# Side-chain swaps in a minibinder against Testis expressed 9

Target, Testis expressed 9 from Archelosauria (possibly a single domain): MQHSQTEKYKVLSQEANSKSAGLQQEELENLKRVQKQAATSQSATEVRLNRALEEAERYKVELNRLKQSNKMHIEAARMLSFTEEEFMKALEWGNH

Starting binder, 89 residues: GLDEAIREMRRLKRRFDRLDRRLARLERRARRGDEEAVRQAEEVIRQMRRVWKQMQRVDKRIAELLEEEAERELRRLLGEDGAEALLNN

This is the structural model for those sequences.
């Protein structure tokens, strides 16, 4: 009687442990699948972000050149209303 | 005229700066894993391209107006014949 009850509990305990290990394995495999999919999506997203940032950087470089040209043009315009001597000085600046 | 073109350039520079600040915020969100922020960043880039093209056109207009003004002032100071000789080589 006592050995028979002990064997039943041992068998039930082993079955419960096996089911728990199986469920843990299934959950682990699911997490691995989700992690792999997320990593792949993150990589593609990172490429898109870097392209956008590189394009923006090109516009900033071109804009900085445009700002310098525009600043020079505006300053030349301000100098054009001076005396003849000052006007000739502004012409030298604008001709370059 | 030239004053209007200069004011338009100032407005475009302000708009470009606002787009650039928005892009910086979107980059931070995107690096934290916000995928919608990446899509929004791509839209901001399209807007920045449009503004940059507008700024190029306005700068060319400013340069043209400046050249016209410089020629007019040269003619005023030196007379038509003197200005023509200088401008034509």
């Amino acid at each position: 009687m006592q050995h028979s009850q002990t064997e039943k509990y041992k068998v039930l305990s082993q079955e419960a442990n096996s089911k728990s290990a199986g469920l843990q394995q299934e959950e682990l495999e699911n997490l691995k699948r989700v992690q792999k999919q997320a990593a792949t999506s993150q990589s593609a997203t990172e490429v898109r972000l870097n392209r956008a940032l590189e394009e923006a950087e090109r516009y900033k470089v071109e804009l900085n050149r445009l700002k310098q040209s525009n600043k020079m043009h505006i300053e030349a315009a301000r100098m054009l209303s001076f005396t003849e001597e000052e006007f000739m000085k502004a012409l030298e600046w604008g001709n370059h | 005229g030239l004053d209007e073109a200069i004011r338009e350039m100032r407005r475009l520079k302000r708009r470009f700066d606002r787009l650039d600040r928005r892009l910086a915020r979107l980059e931070r969100r995107a690096r934290r894993g916000d995928e919608e922020a990446v899509r929004q960043a791509e839209e901001v880039i399209r807007q920045m391209r449009r503004v940059w093209k507008q700024m190029q056109r306005v700068d060319k207009r400013i340069a043209e107006l400046l050249e016209e003004e410089a020629e007019r002032e040269l003619r005023r100071l030196l007379g038509e014949d003197g200005a023509e000789a200088l401008l034509n080589n």

The site was a long helical surface running from target Ser41 to Phe87, where leucines and alanines lay among charged and polar residues. The binder faced it with two helices, and each candidate altered the working design, the best binder up to that point. All structures and binding effects were computed rather than measured and may be mistaken.

## 1. Ile45→Thr

With Ile45→Thr in helix 2, the binder was predicted to hold the target more tightly. Threonine kept isoleucine's contacts with target Ala52, Glu55 and Ala56 and added a hydrogen bond to the Ala52 backbone. The shorter branched side chain may have fitted this close approach better, with or without help from that bond. This candidate became the working design.

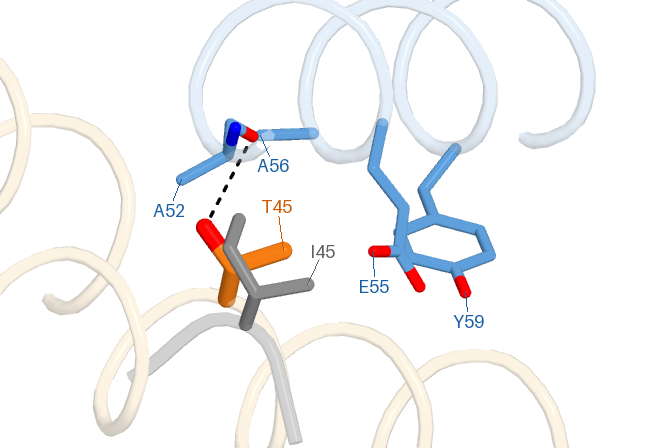
Ile45→Thr, with the old side chain in gray, the new one in orange, and target Ala52, Glu55, Ala56 and Tyr59 in blue. Only one of the repeated predictions is pictured each time, with dashes for its possible hydrogen bonds; some don't hold up in repeat predictions, and the text doesn't count them.

## 2. Arg76→His

Arg76→His in helix 2 had no appreciable effect on predicted binding. Arginine had formed a salt bridge with target Glu84, whereas histidine found no lasting partner. The bridge therefore appeared dispensable, and the swap was not kept.

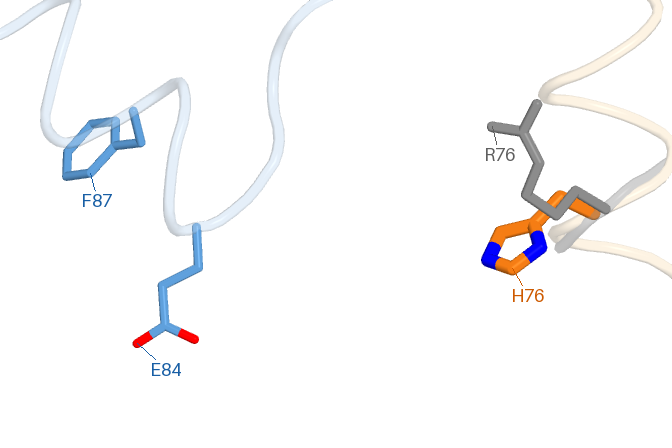
Arg76→His near target Glu84 and Phe87.

## 3. Met55→Ile

According to the model, Met55→Ile in helix 2 probably left recognition of the target intact. Both hydrophobic side chains rested against target Leu63. Elsewhere, new packing, including binder Lys13 against target Trp93, may have offset lost polar links to target Ser69 and Glu84. Methionine was retained.

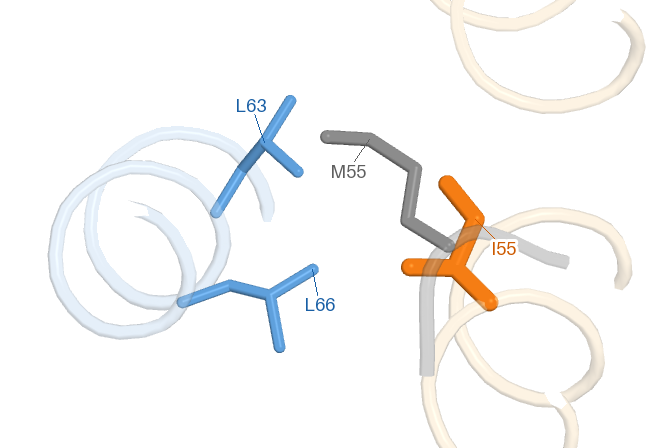
Met55→Ile beside target Leu63 and Leu66.

## 4. Asp59→Tyr and Leu77→Tyr

The computed outcome of Asp59→Tyr with Leu77→Tyr, both in helix 2, was a less stable complex. At binder position 59, tyrosine still touched target Leu66 and reached Asn70, but forfeited aspartate's hydrogen bonds to Ser69 and His73. At position 77, leucine's packing against target Phe87 gave way to contact with Glu84 and hydrogen bonds to the backbone of Phe82 and Thr83.

Binder Thr45 and Ile62 also lost contact with target Ala56 and His73, respectively. The bulky rings may have disturbed the fit between the helices, although neither swap could be blamed alone. Both were dropped.

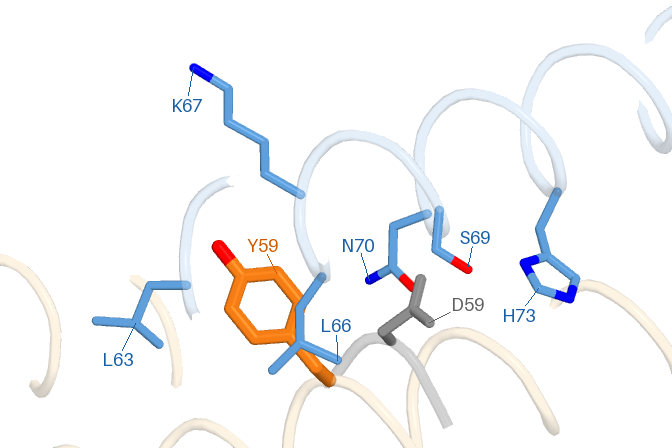
Asp59→Tyr among target Leu66, Ser69, Asn70 and His73.

## 5. Arg76→Asn

Predicted binding placed Arg76→Asn level with the working design. Like histidine, asparagine gave up the salt bridge to target Glu84 and made no persistent contact, again suggesting that this position contributed little. Arginine stayed.

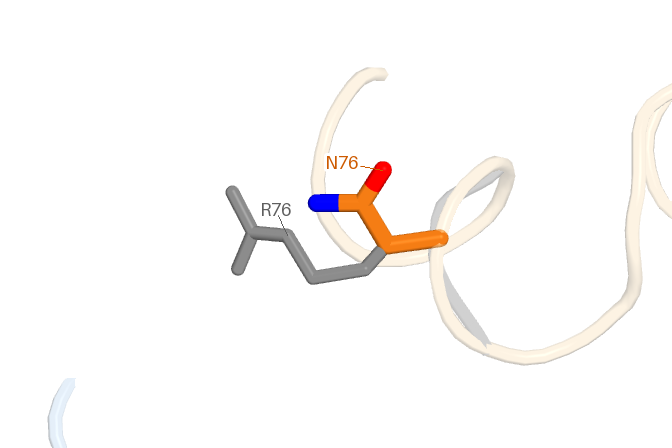
Arg76→Asn, with the earlier binder overlaid on the new pose and no target residue near enough to draw.

## 6. Glu73→Phe

With Glu73→Phe in helix 2, the binder was expected to grip the target more tightly. Glutamate had held a negative charge near target Glu84, whereas phenylalanine lay against target Leu80, Thr83, Glu84 and Phe87. The ring plausibly covered a partly hydrophobic patch while removing repulsion. Binder Asp59 also gained contact with target Asn70. The swap was carried forward.

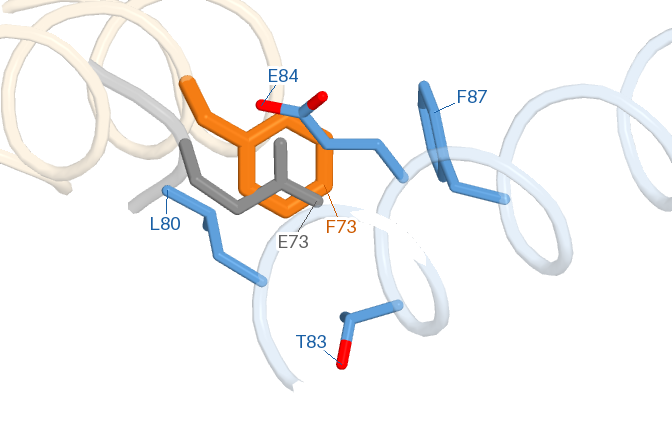
Glu73→Phe with target Leu80, Thr83, Glu84 and Phe87.

## 7. Ile6→Phe and Trp52→Ile

Together, Ile6→Phe in helix 1 and Trp52→Ile in helix 2 improved predicted binding. Binder Ile6 had lacked a consistent partner, but phenylalanine reached target Asn70, His73, Ile74 and Ala77. Binder Ile52 kept tryptophan's contacts with target Tyr59, Glu62 and Leu63 but not Leu66.

Nearby, binder Gln56 gained packing against target Leu66 and a hydrogen bond to Glu62, while binder Thr45 shifted its packing from target Ala52 to Tyr59. Greater reach at position 6, reduced bulk at 52, or both could explain the gain. Both swaps entered the working design.

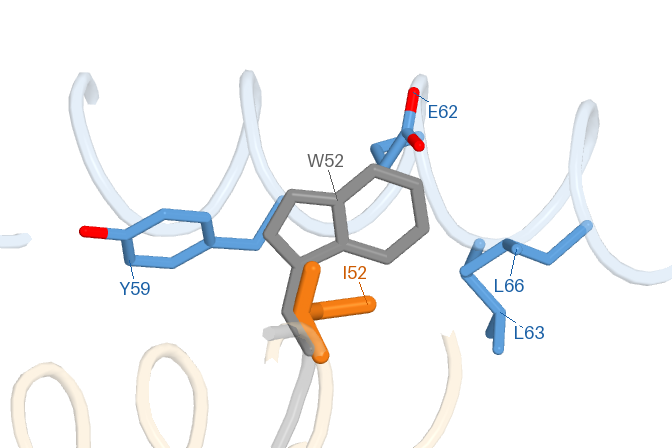
Trp52→Ile with target Tyr59, Glu62, Leu63 and Leu66.

## 8. Thr45→Val

The modelled result of Thr45→Val was a complex of about the same stability. Valine, similar in shape but lacking the hydroxyl, touched target Ala52, Glu55 and Tyr59 without the backbone hydrogen bond or the Ala56 contact. This suggested that size mattered more here than hydrogen bonding. Threonine was retained.

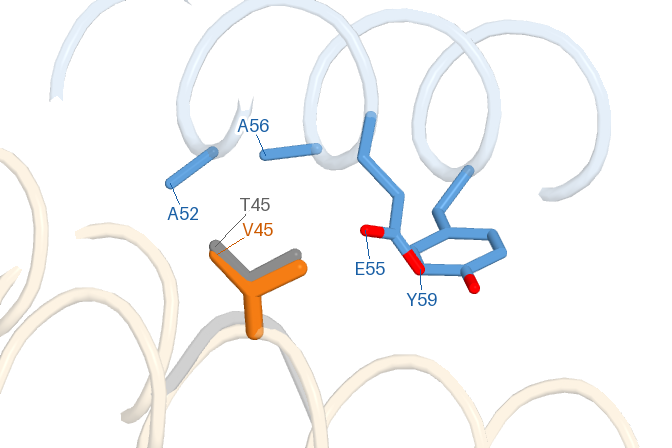
Thr45→Val facing target Ala52, Glu55, Ala56 and Tyr59.

## 9. Arg39→Asn

Arg39→Asn in helix 2 ranked alongside the working design in predicted binding. Arginine had only grazed target Arg48, whereas asparagine formed a hydrogen bond with it. Competition from water may have left that bond with little net value. The swap was set aside.

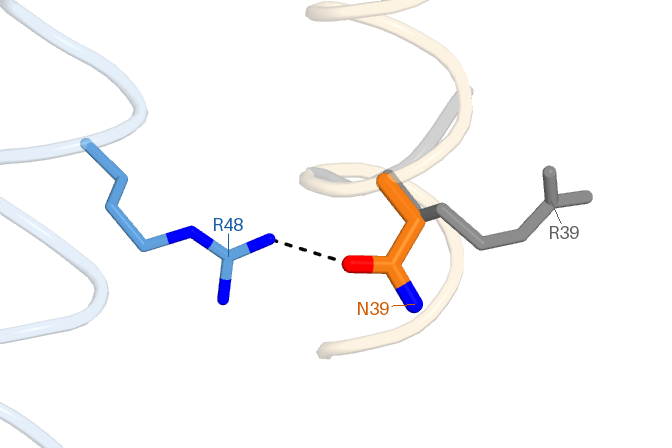
Arg39→Asn next to target Arg48.

## 10. Glu27→Arg

With Glu27→Arg in helix 1, the candidate was predicted to bind much like the working design. Either side chain leaned on target Leu53, presumably through its nonpolar stem, which would make the charge unimportant. Binder Arg31 lost contact with target Leu49 at no evident cost. Glutamate stayed.

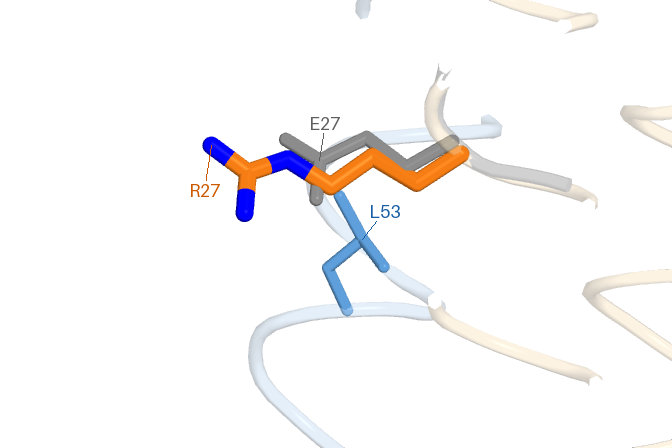
Glu27→Arg beside target Leu53.

## 11. Met9→Thr and Ala70→Ile

Met9→Thr in helix 1, paired with Ala70→Ile in helix 2, made little difference to computed binding. Binder position 9 remained at the fringe of target Asn70. Isoleucine firmed up alanine's marginal contact with target Leu80, but binder Phe6 lost contact with target Ala77. Neither swap was kept.

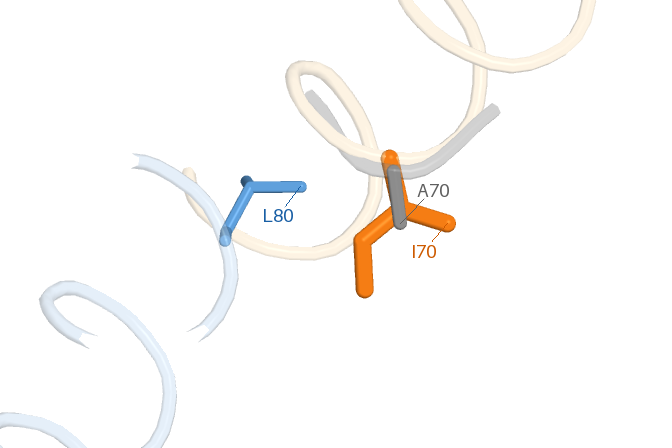
Ala70→Ile beside target Leu80.

## 12. Glu69→Ala

In the model, Glu69→Ala in helix 2 probably preserved recognition of the target. Glutamate had packed against target Leu80 while sitting near the like-charged Glu84, and alanine scarcely reached either. Reduced repulsion may have balanced the lost packing. The working design was unchanged.

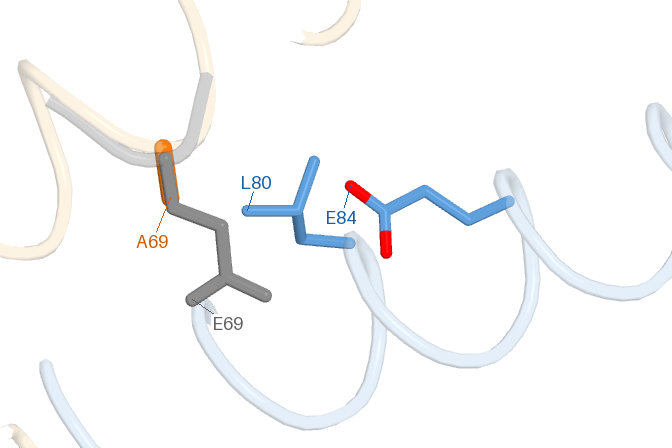
Glu69→Ala near target Leu80 and Glu84.

## 13. Glu69→Lys

Glu69→Lys left the predicted stability of the complex essentially unchanged. Lysine maintained contact with target Leu80 without repelling Glu84, and binder Arg31 gained a salt bridge to target Glu46. These seemingly favorable contacts did not explain the lack of improvement. The swap was not adopted.

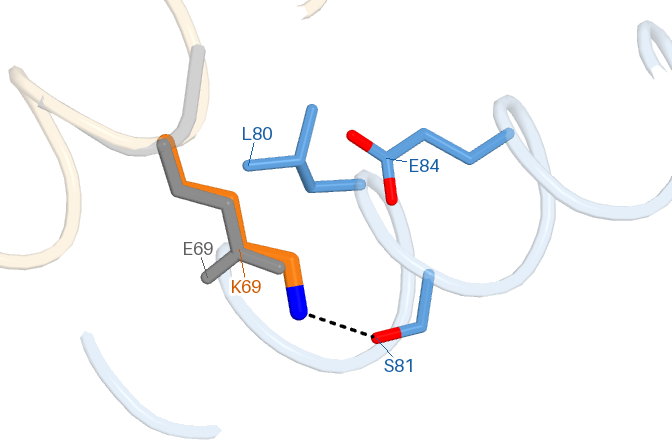
Glu69→Lys near target Leu80, Ser81 and Glu84.

## 14. Glu27→Asn and Ala41→Ile

The calculation put Glu27→Asn in helix 1, combined with Ala41→Ile in helix 2, on a par with the working design. Asparagine preserved the contact with target Leu53. Isoleucine settled against target Leu49, which alanine had only brushed, while binder Arg31 lost its hold on that leucine. One contact may simply have replaced another, and neither swap was retained.

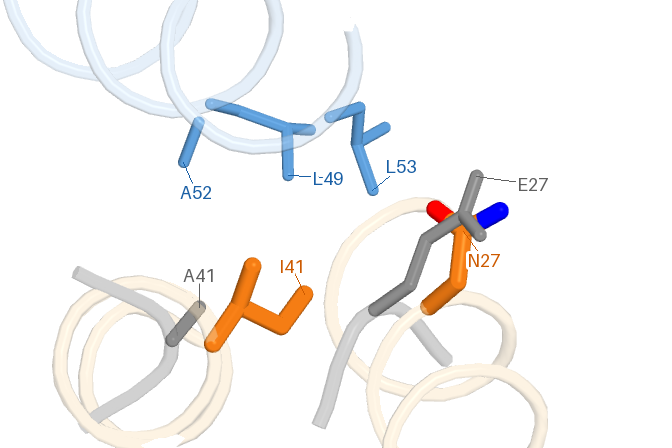
Ala41→Ile and Glu27→Asn with target Leu49, Ala52 and Leu53.

## 15. Val51→Ala and Ala70→Lys

With Val51→Ala and Ala70→Lys in helix 2, the binder was expected to bind about as tightly as before. Position 51 made no sustained target contact in either form. Lysine at 70 reached target Leu80, as isoleucine had, suggesting that extra packing from there added little. Both swaps were left out.

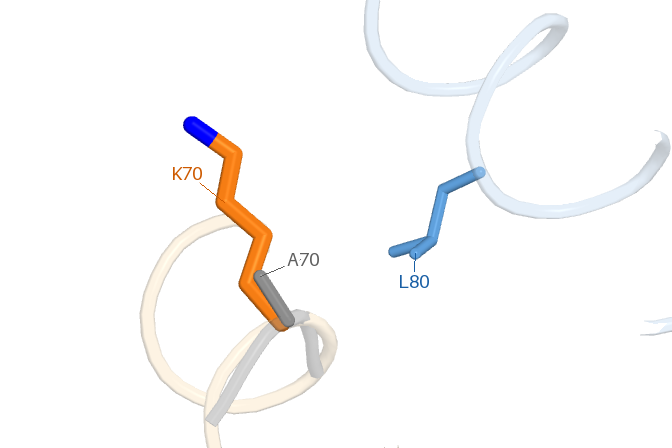
Ala70→Lys beside target Leu80.

## 16. Val38→Ala

Val38→Ala in helix 2 had no clear effect on modelled binding. Valine had touched target Thr45, Arg48 and Leu49, while alanine kept only Arg48. New packing between binder Arg39 and target Arg48 may have compensated. Valine stayed.

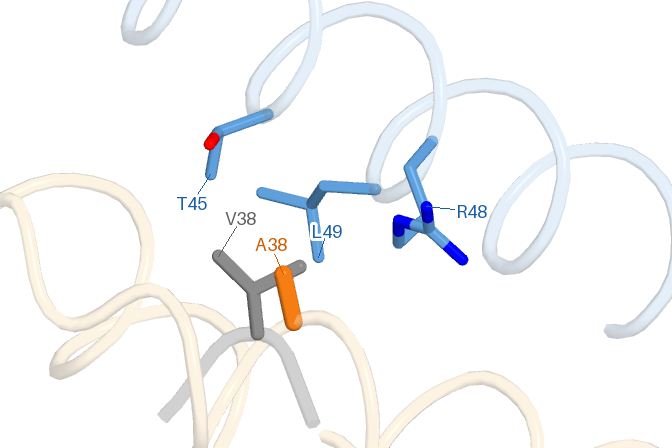
Val38→Ala facing target Thr45, Arg48 and Leu49.

## 17. Lys13→Phe

By the model's estimate, Lys13→Phe in helix 1 probably left recognition of the target as it was. Lysine had lain against target Lys67 despite their shared positive charge. Phenylalanine removed that pairing and touched target Leu63, Lys67 and Asn70, so the contacts did not account for the neutral result. The swap was not kept.

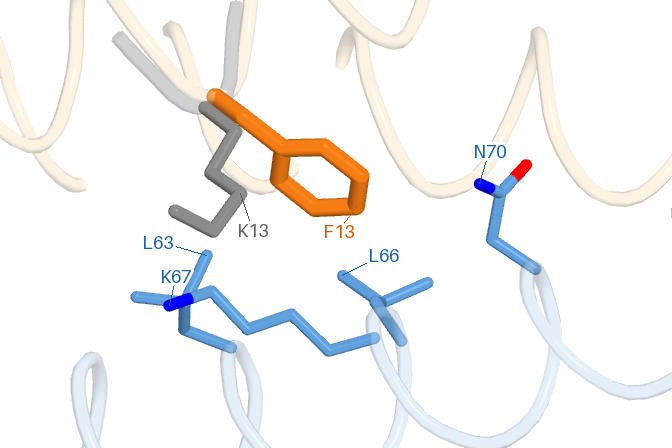
Lys13→Phe with target Leu63, Leu66, Lys67 and Asn70.

## The best design

The best design came from candidate 7 and carried Ile6→Phe, Ile45→Thr, Trp52→Ile and Glu73→Phe. It ranked far above the start in predicted binding, and its interface was modelled with confidence.

Final sequence: GLDEAFREMRRLKRRFDRLDRRLARLERRARRGDEEAVRQAEEVTRQMRRVIKQMQRVDKRIAELLEEEAERFLRRLLGEDGAEALLNN

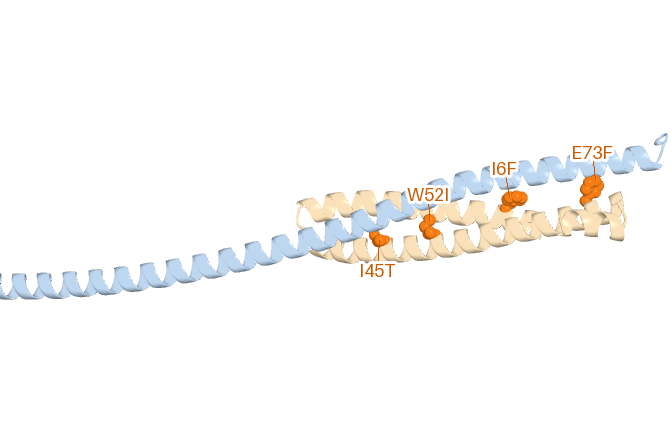
The final complex, with the target in pale blue, the binder in pale orange, and side chains that differ from the start as orange spheres.

## What the predictions favored

The predictions favored phenylalanine at binder position 73, against target Leu80 and Phe87, and a small branched residue, threonine or valine, at 45, near target Ala52. They also favored, as a pair, phenylalanine at 6, against target His73 and Ile74, and isoleucine at 52, against target Tyr59 and Leu63.

Hydrophobic binder residues at 16, 23, 55 and 66 lined the interface, and binder Asp20 and Glu42 formed salt bridges with target Lys60 and Arg48, respectively. Of these positions, only 55 was varied, and it accepted methionine or isoleucine. Binder positions 9, 13, 27, 38, 39, 41, 51, 69, 70 and 76 tolerated the swaps tried without benefit, so an added contact or a removed like charge was not enough in itself.

The change to avoid was tyrosine at both 59 and 77. There the predictions preferred a short, hydrogen-bonding aspartate facing target Ser69 and His73, and a leucine against target Phe87.